Tuning a nanobody against a nucleoside diphosphate kinase regulator

The target was the nucleoside diphosphate kinase regulator from Pseudidiomarina: MSILPEIVISKHDLQRLETLLEKQKAGDEYAAKLEDELARARIVAQSELPEGVVTMNSRVRFEIIESGKVFEKRLCYPEERVNDHDDISVLTAVGSSLIGLSEGATIPWSHNGKPLTVRVTAVFPPAA

The starting nanobody, numbered sequentially along its chain, was: EVQLVESGGGLVQAGGSLRLSCVASGIDVDGALMAWYRQPPGNERDWVATIDDEYVDYADSVKGRFTVSRDNAKNTLYLQMNSLEPEDTATYYCWDILRDIWGQGTLVTVSS

Modelled complex:
């Protein structure tokens, strides 16, 4: 039913994300999910990255459509997580689905049979 | 330190009831996106239920028999399990989805 939204990833983020993935154990569920997302991504130079695209270290406001609950988190590398309230790691169930999405995008999120739908409602670029 | 601790598991006869607790420390369950999962012996962890504020969704296999509730004052998530069947035998885990924190689990055994 759902068609996955296009994702756009900068060459800069791709390079670091690939390095992160090389460190993961074979069969890691979130690493496998992230690999699938990267394989379908449109890769662009940093200067060509559209506004409103979720990048590493951006802040992302997203809604769980089924409940209407809204969250706002910084999408981060696992080793750079500062606290659980403000940060969400890219190697988590929801975090791996957010990278490269544009504002307004909707993506089904699933973990062993639980269907949820996440909508990106705002993206705030990383602090300079 | 952030922890989730499940309790209330045990041996129960088919048709019986149990209430599981998931006590959180270091985080508030209020406003958290939480789930119950179970792992039957020798199998993968399967989704049981998800709760987000007042929204609760259940797996078809437990719908009508299991109820999730939350007591914010005790910082505790509950799973009320009624009409238990041998197929419900599993280790039950609670999960804070966005924080990616799992409890250590509590074993439920349903005898026929």
């Amino acid at each position: 039913m759902s068609i996955l939204p296009e994702i756009v990833i900068s060459k800069h983020d791709l390079q670091r994300l690939e390095t992160l993935l090389e460190k993961q154990k074979a069969g890691d569920e979130y690493a496998a999910k992230l690999e699938d997302e990267l394989a379908r991504a449109r890769i662009v130079a940093q200067s060509e990255l559209p506004e409103g695209v979720v990048t590493m270290n951006s802040r992302v406001r997203f809604e769980i459509i089924e409940s209407g609950k809204v969250f706002e988190k910084r999408l981060c590398y696992p080793e750079e997580r500062v606290n659980d309230h403000d940060d969400i790691s890219v190697l988590t169930a929801v975090g791996s689905s957010l990278i490269g999405l544009s504002e307004g995008a909707t993506i089904p999120w699933s973990h062993n049979g639980k269907p949820l739908t996440v909508r990106v409602t705002a993206v705030f670029p990383p602090a300079a | 330190e952030v922890q989730l601790v499940e309790s209330g598991g045990g041996l129960v006869q088919a048709g019986g009831s149990l209430r599981l607790s998931c006590v959180a420390s270091g985080i508030d369950v209020d406003g958290a996106l939480m789930a119950w999962y179970r792992q039957p012996p020798g199998n993968e962890r399967d989704w049981v239920a998800t709760i987000d504020d007042e929204y609760v969704d259940y797996a078809d296999s437990v719908k009508g028999r299991f109820t999730v509730s939350r007591d914010n004052a005790k910082n505790t998530l509950y799973l009320q399990m009624n009409s238990l069947e041998p197929e419900d035998t599993a280790t039950y885990y609670c999960w804070d989805i966005l924080r990616d924190i799992w409890g250590q689990g509590t074993l439920v055994t349903v005898s026929s």

All structures here were modelled, and every effect on binding is a prediction, not a measurement.

The first step made D52Q and Y55N in the binder's CDR2. D52 had hydrogen-bonded to target S67 and formed a salt bridge with K69, while Y55 lay against target E66 and S67. The pair was computed to be highly unfavorable. No reliable binding pose emerged, so neither mutation could be singled out.

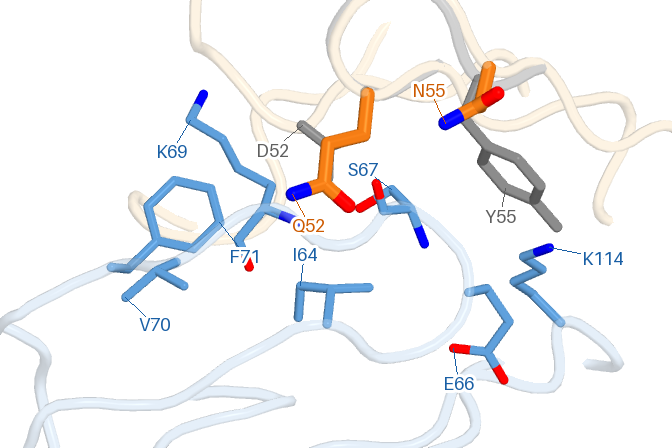
D52Q and Y55N overlaid on the earlier pose near target E66, S67 and K69, with old side chains gray, new ones orange and target residues blue. These views use one predicted model apiece and draw its polar contacts as dashes; some don't hold up in repeat predictions, and the text doesn't count them.

Step two placed prolines in CDR1 and CDR2, with G31P and D52P. The backbone of G31 had hydrogen-bonded to target K69, D52's salt-bridge partner. The variant was predicted to bind far more weakly, and its placement was uncertain. Proline restricts the backbone and lacks an amide hydrogen, which may have disturbed either loop.

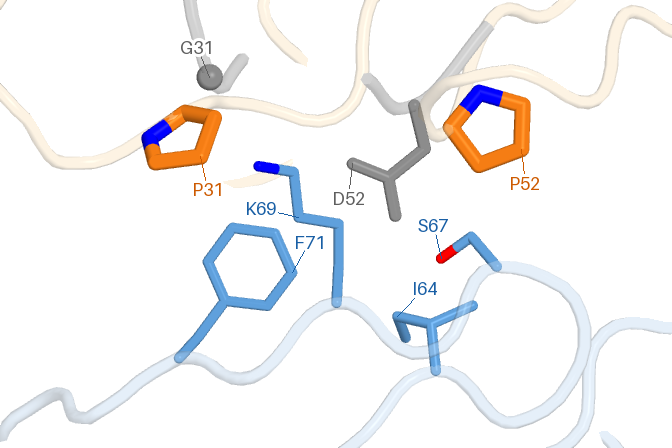
G31P and D52P beside target S67, K69 and F71.

Step three combined G31P and Y55N with L33F and L98V. L33 had touched target I64, and L98, in CDR3, sat against target F62, F71 and V94. This set badly underperformed in silico. Without a trustworthy structure, the cause stayed open.

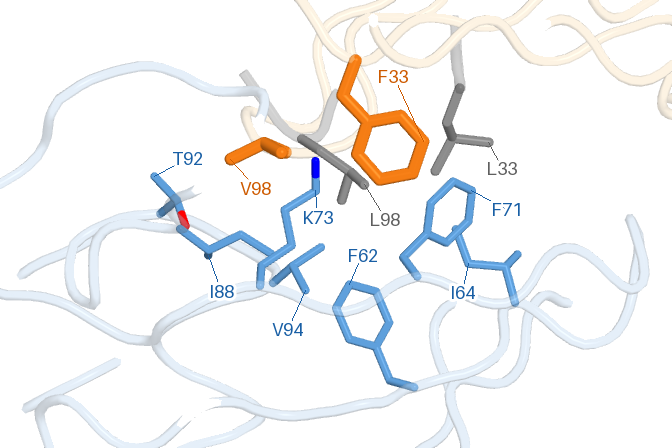
L33F and L98V among target F62, I64, F71 and V94.

Step four tried G31E and D52V, at the two positions hydrogen-bonded to target K69 and S67. The modelled interaction got much stronger, and this design became the incumbent. E31 only grazed target K69 and F71, but V52 rested against both. Binder L33 shifted from target I64 to L116, and binder R99 gained a hydrogen bond to target D84's backbone. The salt bridge at 52 was evidently dispensable. Valine may have better suited the neighboring aromatic ring and lysine's hydrocarbon stem, though the mutations shared the credit.

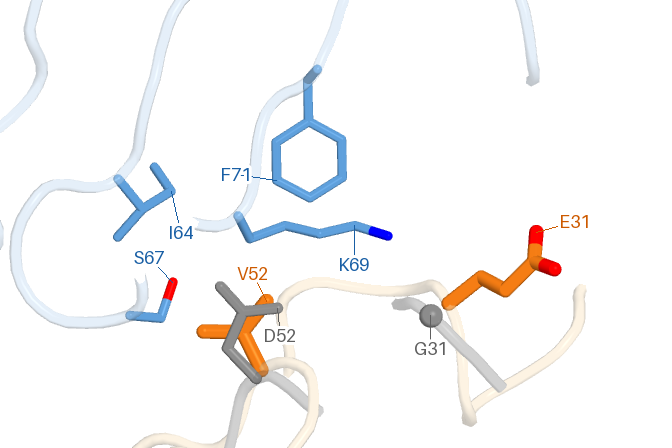
G31E and D52V beside target K69 and F71.

Step five brought E31F, Y55N, R99N and D100T. Besides the contacts of E31 and Y55, these touched on two in CDR3: R99 had hydrogen-bonded to target D84 and H85, and D100 to target Y30. The combination was predicted to destabilize the complex severely. No dependable pose was found, though losing those polar links may have contributed.

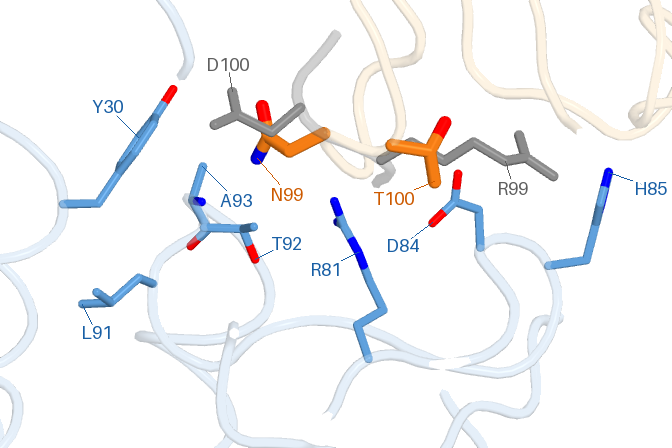
R99N and D100T near target Y30, D84, H85 and T92.

In step six came L33Q, D53N, Y55T and R99Y. L33 had nestled against target F71 and L116, D53 had paired with target K69, and Y55 and R99 held the contacts just described. Predicted binding was far weaker than the incumbent's. The pose was unresolved, but polar glutamine was plausibly a poor match for L33's greasy surroundings.

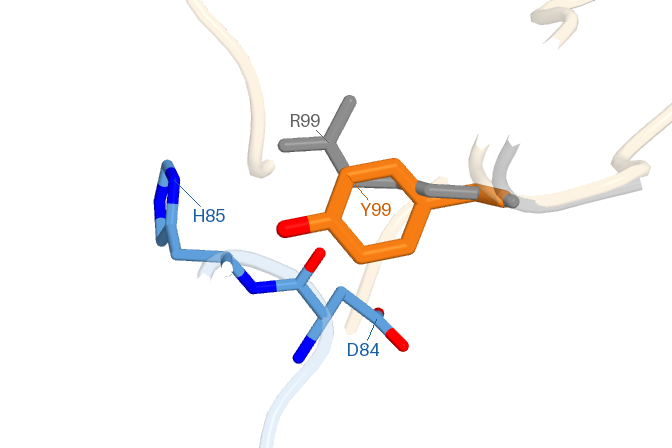
R99Y overlaid on the earlier pose beside target D84 and H85.

Step seven introduced D30S, L33F, D57Q and I97V. Binder D30 had no lasting contact, L33 met target F71 and L116, D57 formed a salt bridge with target K114, and I97 leaned on target W109. The variant outperformed the incumbent in silico and replaced it, carrying all four mutations forward. F33 spanned target I64, F71, W109 and L116. Q57 hydrogen-bonded to target P115's backbone and touched L116, V97 kept W109, and S30 stayed uninvolved. Binder D53 lost its salt bridge, while E31 now had one with target K69. Fuller coverage of the hydrophobic patch was a likely benefit, although no mutation was isolated.

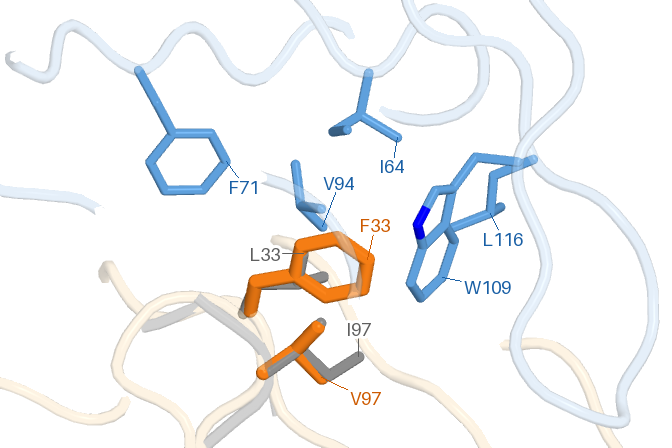
L33F and I97V against target I64, F71, W109 and L116.

Step eight made G26Y, Y55S, W95N and L98W. G26's backbone had hydrogen-bonded to target H85, Y55 now also reached target L116, W95 covered target A93 and H111, and L98 fitted among target F62, F71, I88 and V94. The changes were computed to be very unfavorable, with no credible pose. Tryptophan may have crowded the site at 98, among other possible causes.

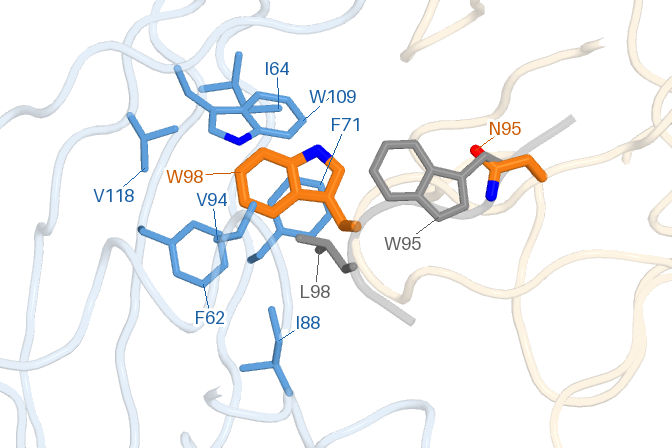
W95N and L98W near target F62, F71, I88, V94 and W109.

Step nine paired W95Q, at the contact with target A93 and H111, with I101Y, at a CDR3 position without a steady partner. The modelled interaction got much weaker. Q95 hydrogen-bonded to target Y30 and Y101 to target D84, but these bonds apparently could not replace the tryptophan's broad packing surface.

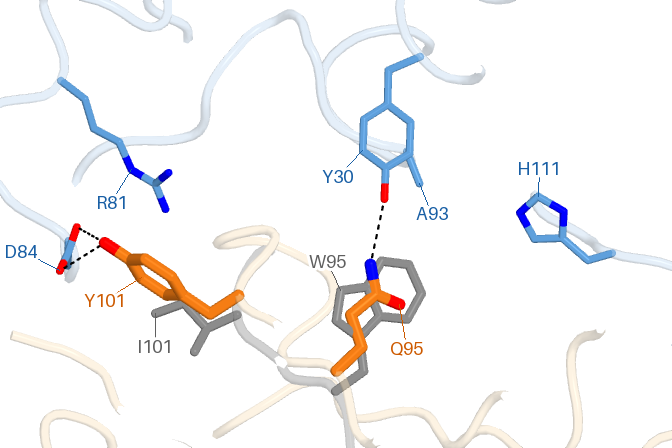
W95Q and I101Y near target Y30, D84, A93 and H111.

Step ten tested Y55W and L98I, keeping an aromatic beside target E66, S67 and L116 and an aliphatic residue in the F62 cluster. It fell far short of the incumbent in silico. Both new residues kept the same partners, so their contacts did not explain the drop. Binder V52 lost target I64 and F71, however, and Q57 lost its backbone bond, suggesting a subtly worse fit.

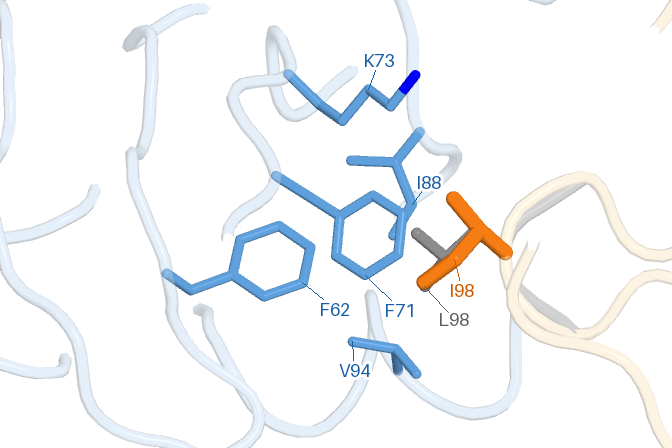
L98I among target F62, F71, I88 and V94.

Step eleven combined E31P, Y55L, L98D and D100T. The original residues had engaged target K69, the E66 edge, the F62 cluster, and Y30 with T92, respectively. This design was predicted to bind much more weakly and could not be placed reliably. Pushing aspartate's charge into a hydrophobic cluster was one likely cost.

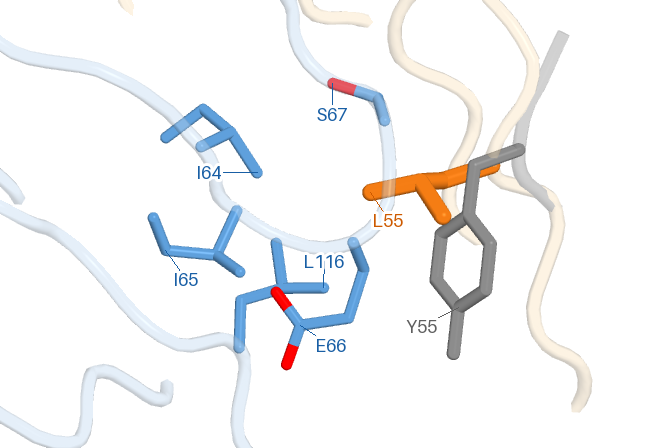
Y55L overlaid on the earlier pose near target E66, S67 and L116.

For step twelve, the mutations were G26T, E31D, Y55R and D100V, at positions contacting target H85, K69, E66 and Y30 in turn. They were predicted to destabilize the complex greatly. No convincing pose remained to separate their effects, though valine could not have kept D100's side-chain hydrogen bonding.

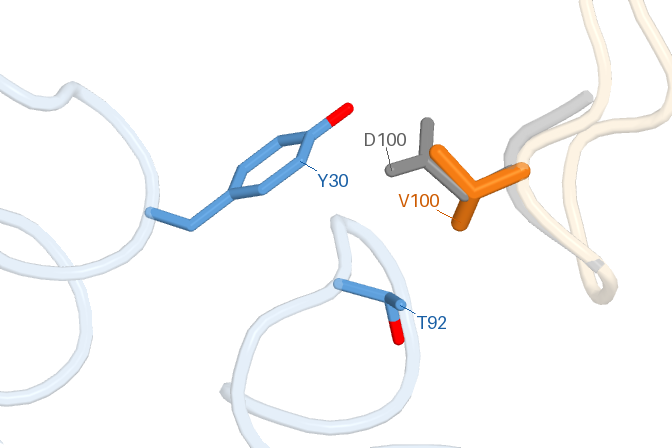
D100V overlaid on the earlier pose beside target Y30 and T92.

Step thirteen stayed within CDR3, with W95K and D100N. W95 had lain on target A93 and H111, and D100 had bonded to target Y30 while touching T92. The result was computed to be strongly unfavorable. K95 merely brushed target Y30, and N100 kept its neighbors but not the hydrogen bond. As with glutamine, a flexible polar chain seemed a poor substitute for the ring at 95.

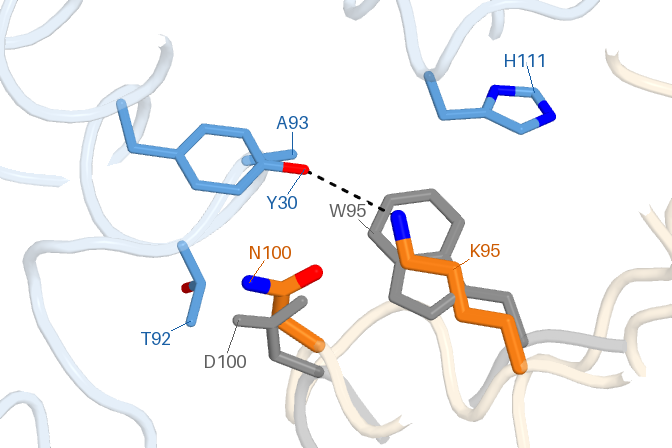
W95K and D100N near target Y30, T92, A93 and H111.

Step fourteen enlarged two residues through V97F and D100E, the first resting on target W109 and the second bonded to target Y30. The modelled interaction weakened sharply. F97 additionally reached target H111, and E100 traded the Y30 bond for one to target A93's backbone. Meanwhile binder Y37 lost its bond to target H111, and W95 lost A93. The extra bulk may have displaced useful neighbors.

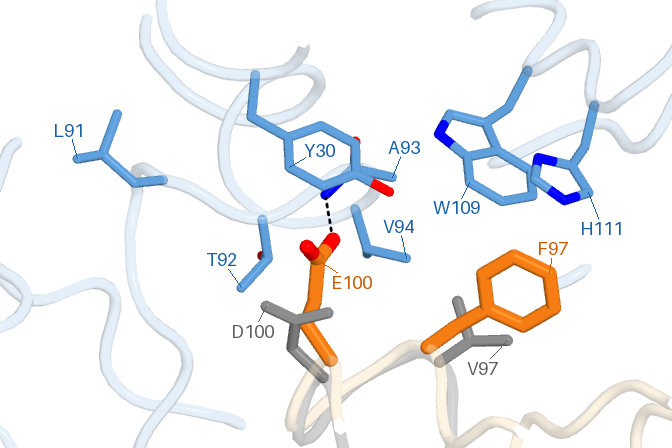
V97F and D100E near target Y30, A93, W109 and H111.

Step fifteen made F33Y and Y55W. F33 had covered target I64, F71, W109 and L116, the last shared with Y55. The pair underperformed in silico by a wide margin. Y33 no longer reached W109, and although W55 kept its partners, binder Q57 lost target P115 and L116. That backbone bond to P115 had also vanished in step ten, so the larger ring may have disturbed CDR2. The added hydroxyl at 33 may also have suited its nonpolar site poorly.

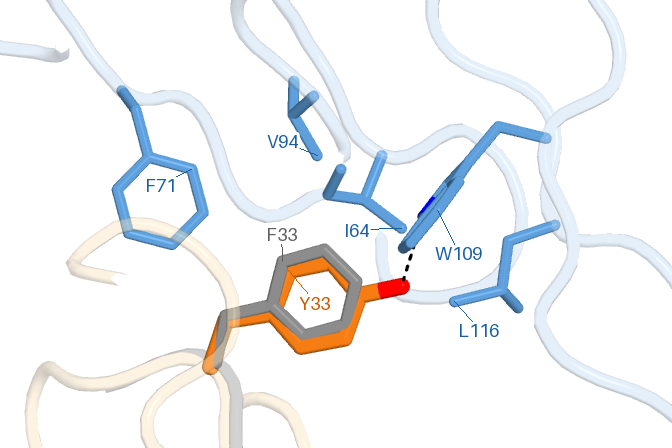
F33Y among target I64, F71, W109 and L116.

Step sixteen tried Y55R and R99Y. Y55 had lain along target E66, S67 and L116, and R99 had bonded to target D84 and H85 despite the like charge of nearby target K73. The variant was predicted to bind far more weakly, with no settled pose. Any relief of that repulsion apparently failed to offset what was lost.

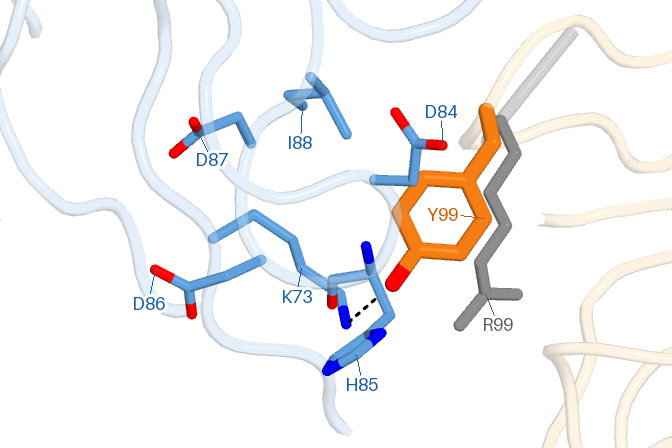
R99Y near target K73, D84 and H85.

Step seventeen shrank two side chains with Y55L and D100G, at the contacts with target E66, S67 and L116 and with target Y30 and T92. This was predicted to destabilize the complex substantially. L55 lost L116, while G100 lost Y30 and scarcely reached T92. Reduced contact at both sites was the likely reason.

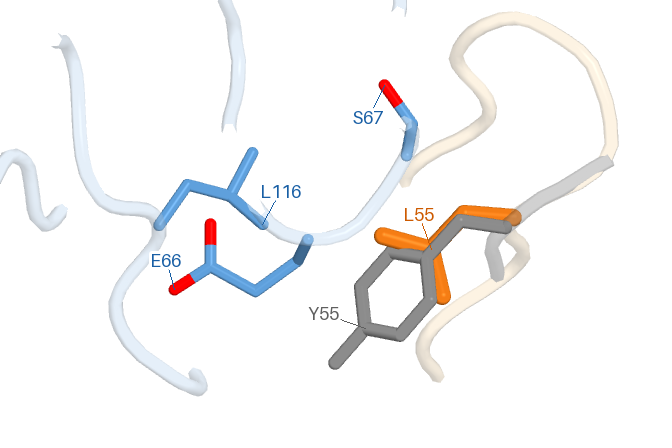
Y55L beside target E66, S67 and L116.

The best design overall came from step seven. It carried D30S, G31E, L33F, D52V, D57Q and I97V, had a confidently modelled interface, and was predicted to bind far more tightly than the starting nanobody.

Its sequence was: EVQLVESGGGLVQAGGSLRLSCVASGIDVSEAFMAWYRQPPGNERDWVATIVDEYVQYADSVKGRFTVSRDNAKNTLYLQMNSLEPEDTATYYCWDVLRDIWGQGTLVTVSS

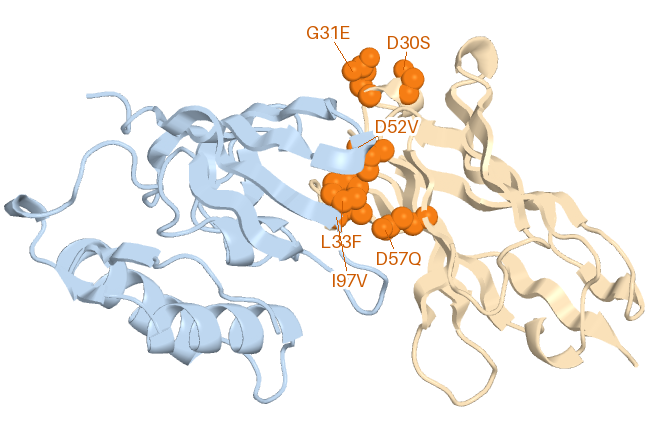
The final complex, with the target pale blue, the binder pale orange and side chains that differ from the start as orange spheres.

Against this target, the predictions favored a closely fitted hydrophobic center. Binder F33 and V52 covered the target patch around I64 and F71, L98 filled the F62, I88 and V94 cluster, compact V97 met target W109, and W95 laid a large ring over target A93 and H111. Around that center they favored well-placed polar groups: binder E31 for target K69, Q57 for the P115 backbone, R99 for D84 and H85, and D100 for Y30.

The predictions argued against polar or charged residues in the center, extra bulk at binder 97 and 98, and prolines at 31 and 52. Every variant that replaced binder Y55, W95, L98, R99 or D100 fared much worse. Those mutations always came with others, so the evidence favored keeping these residues without showing that each was essential.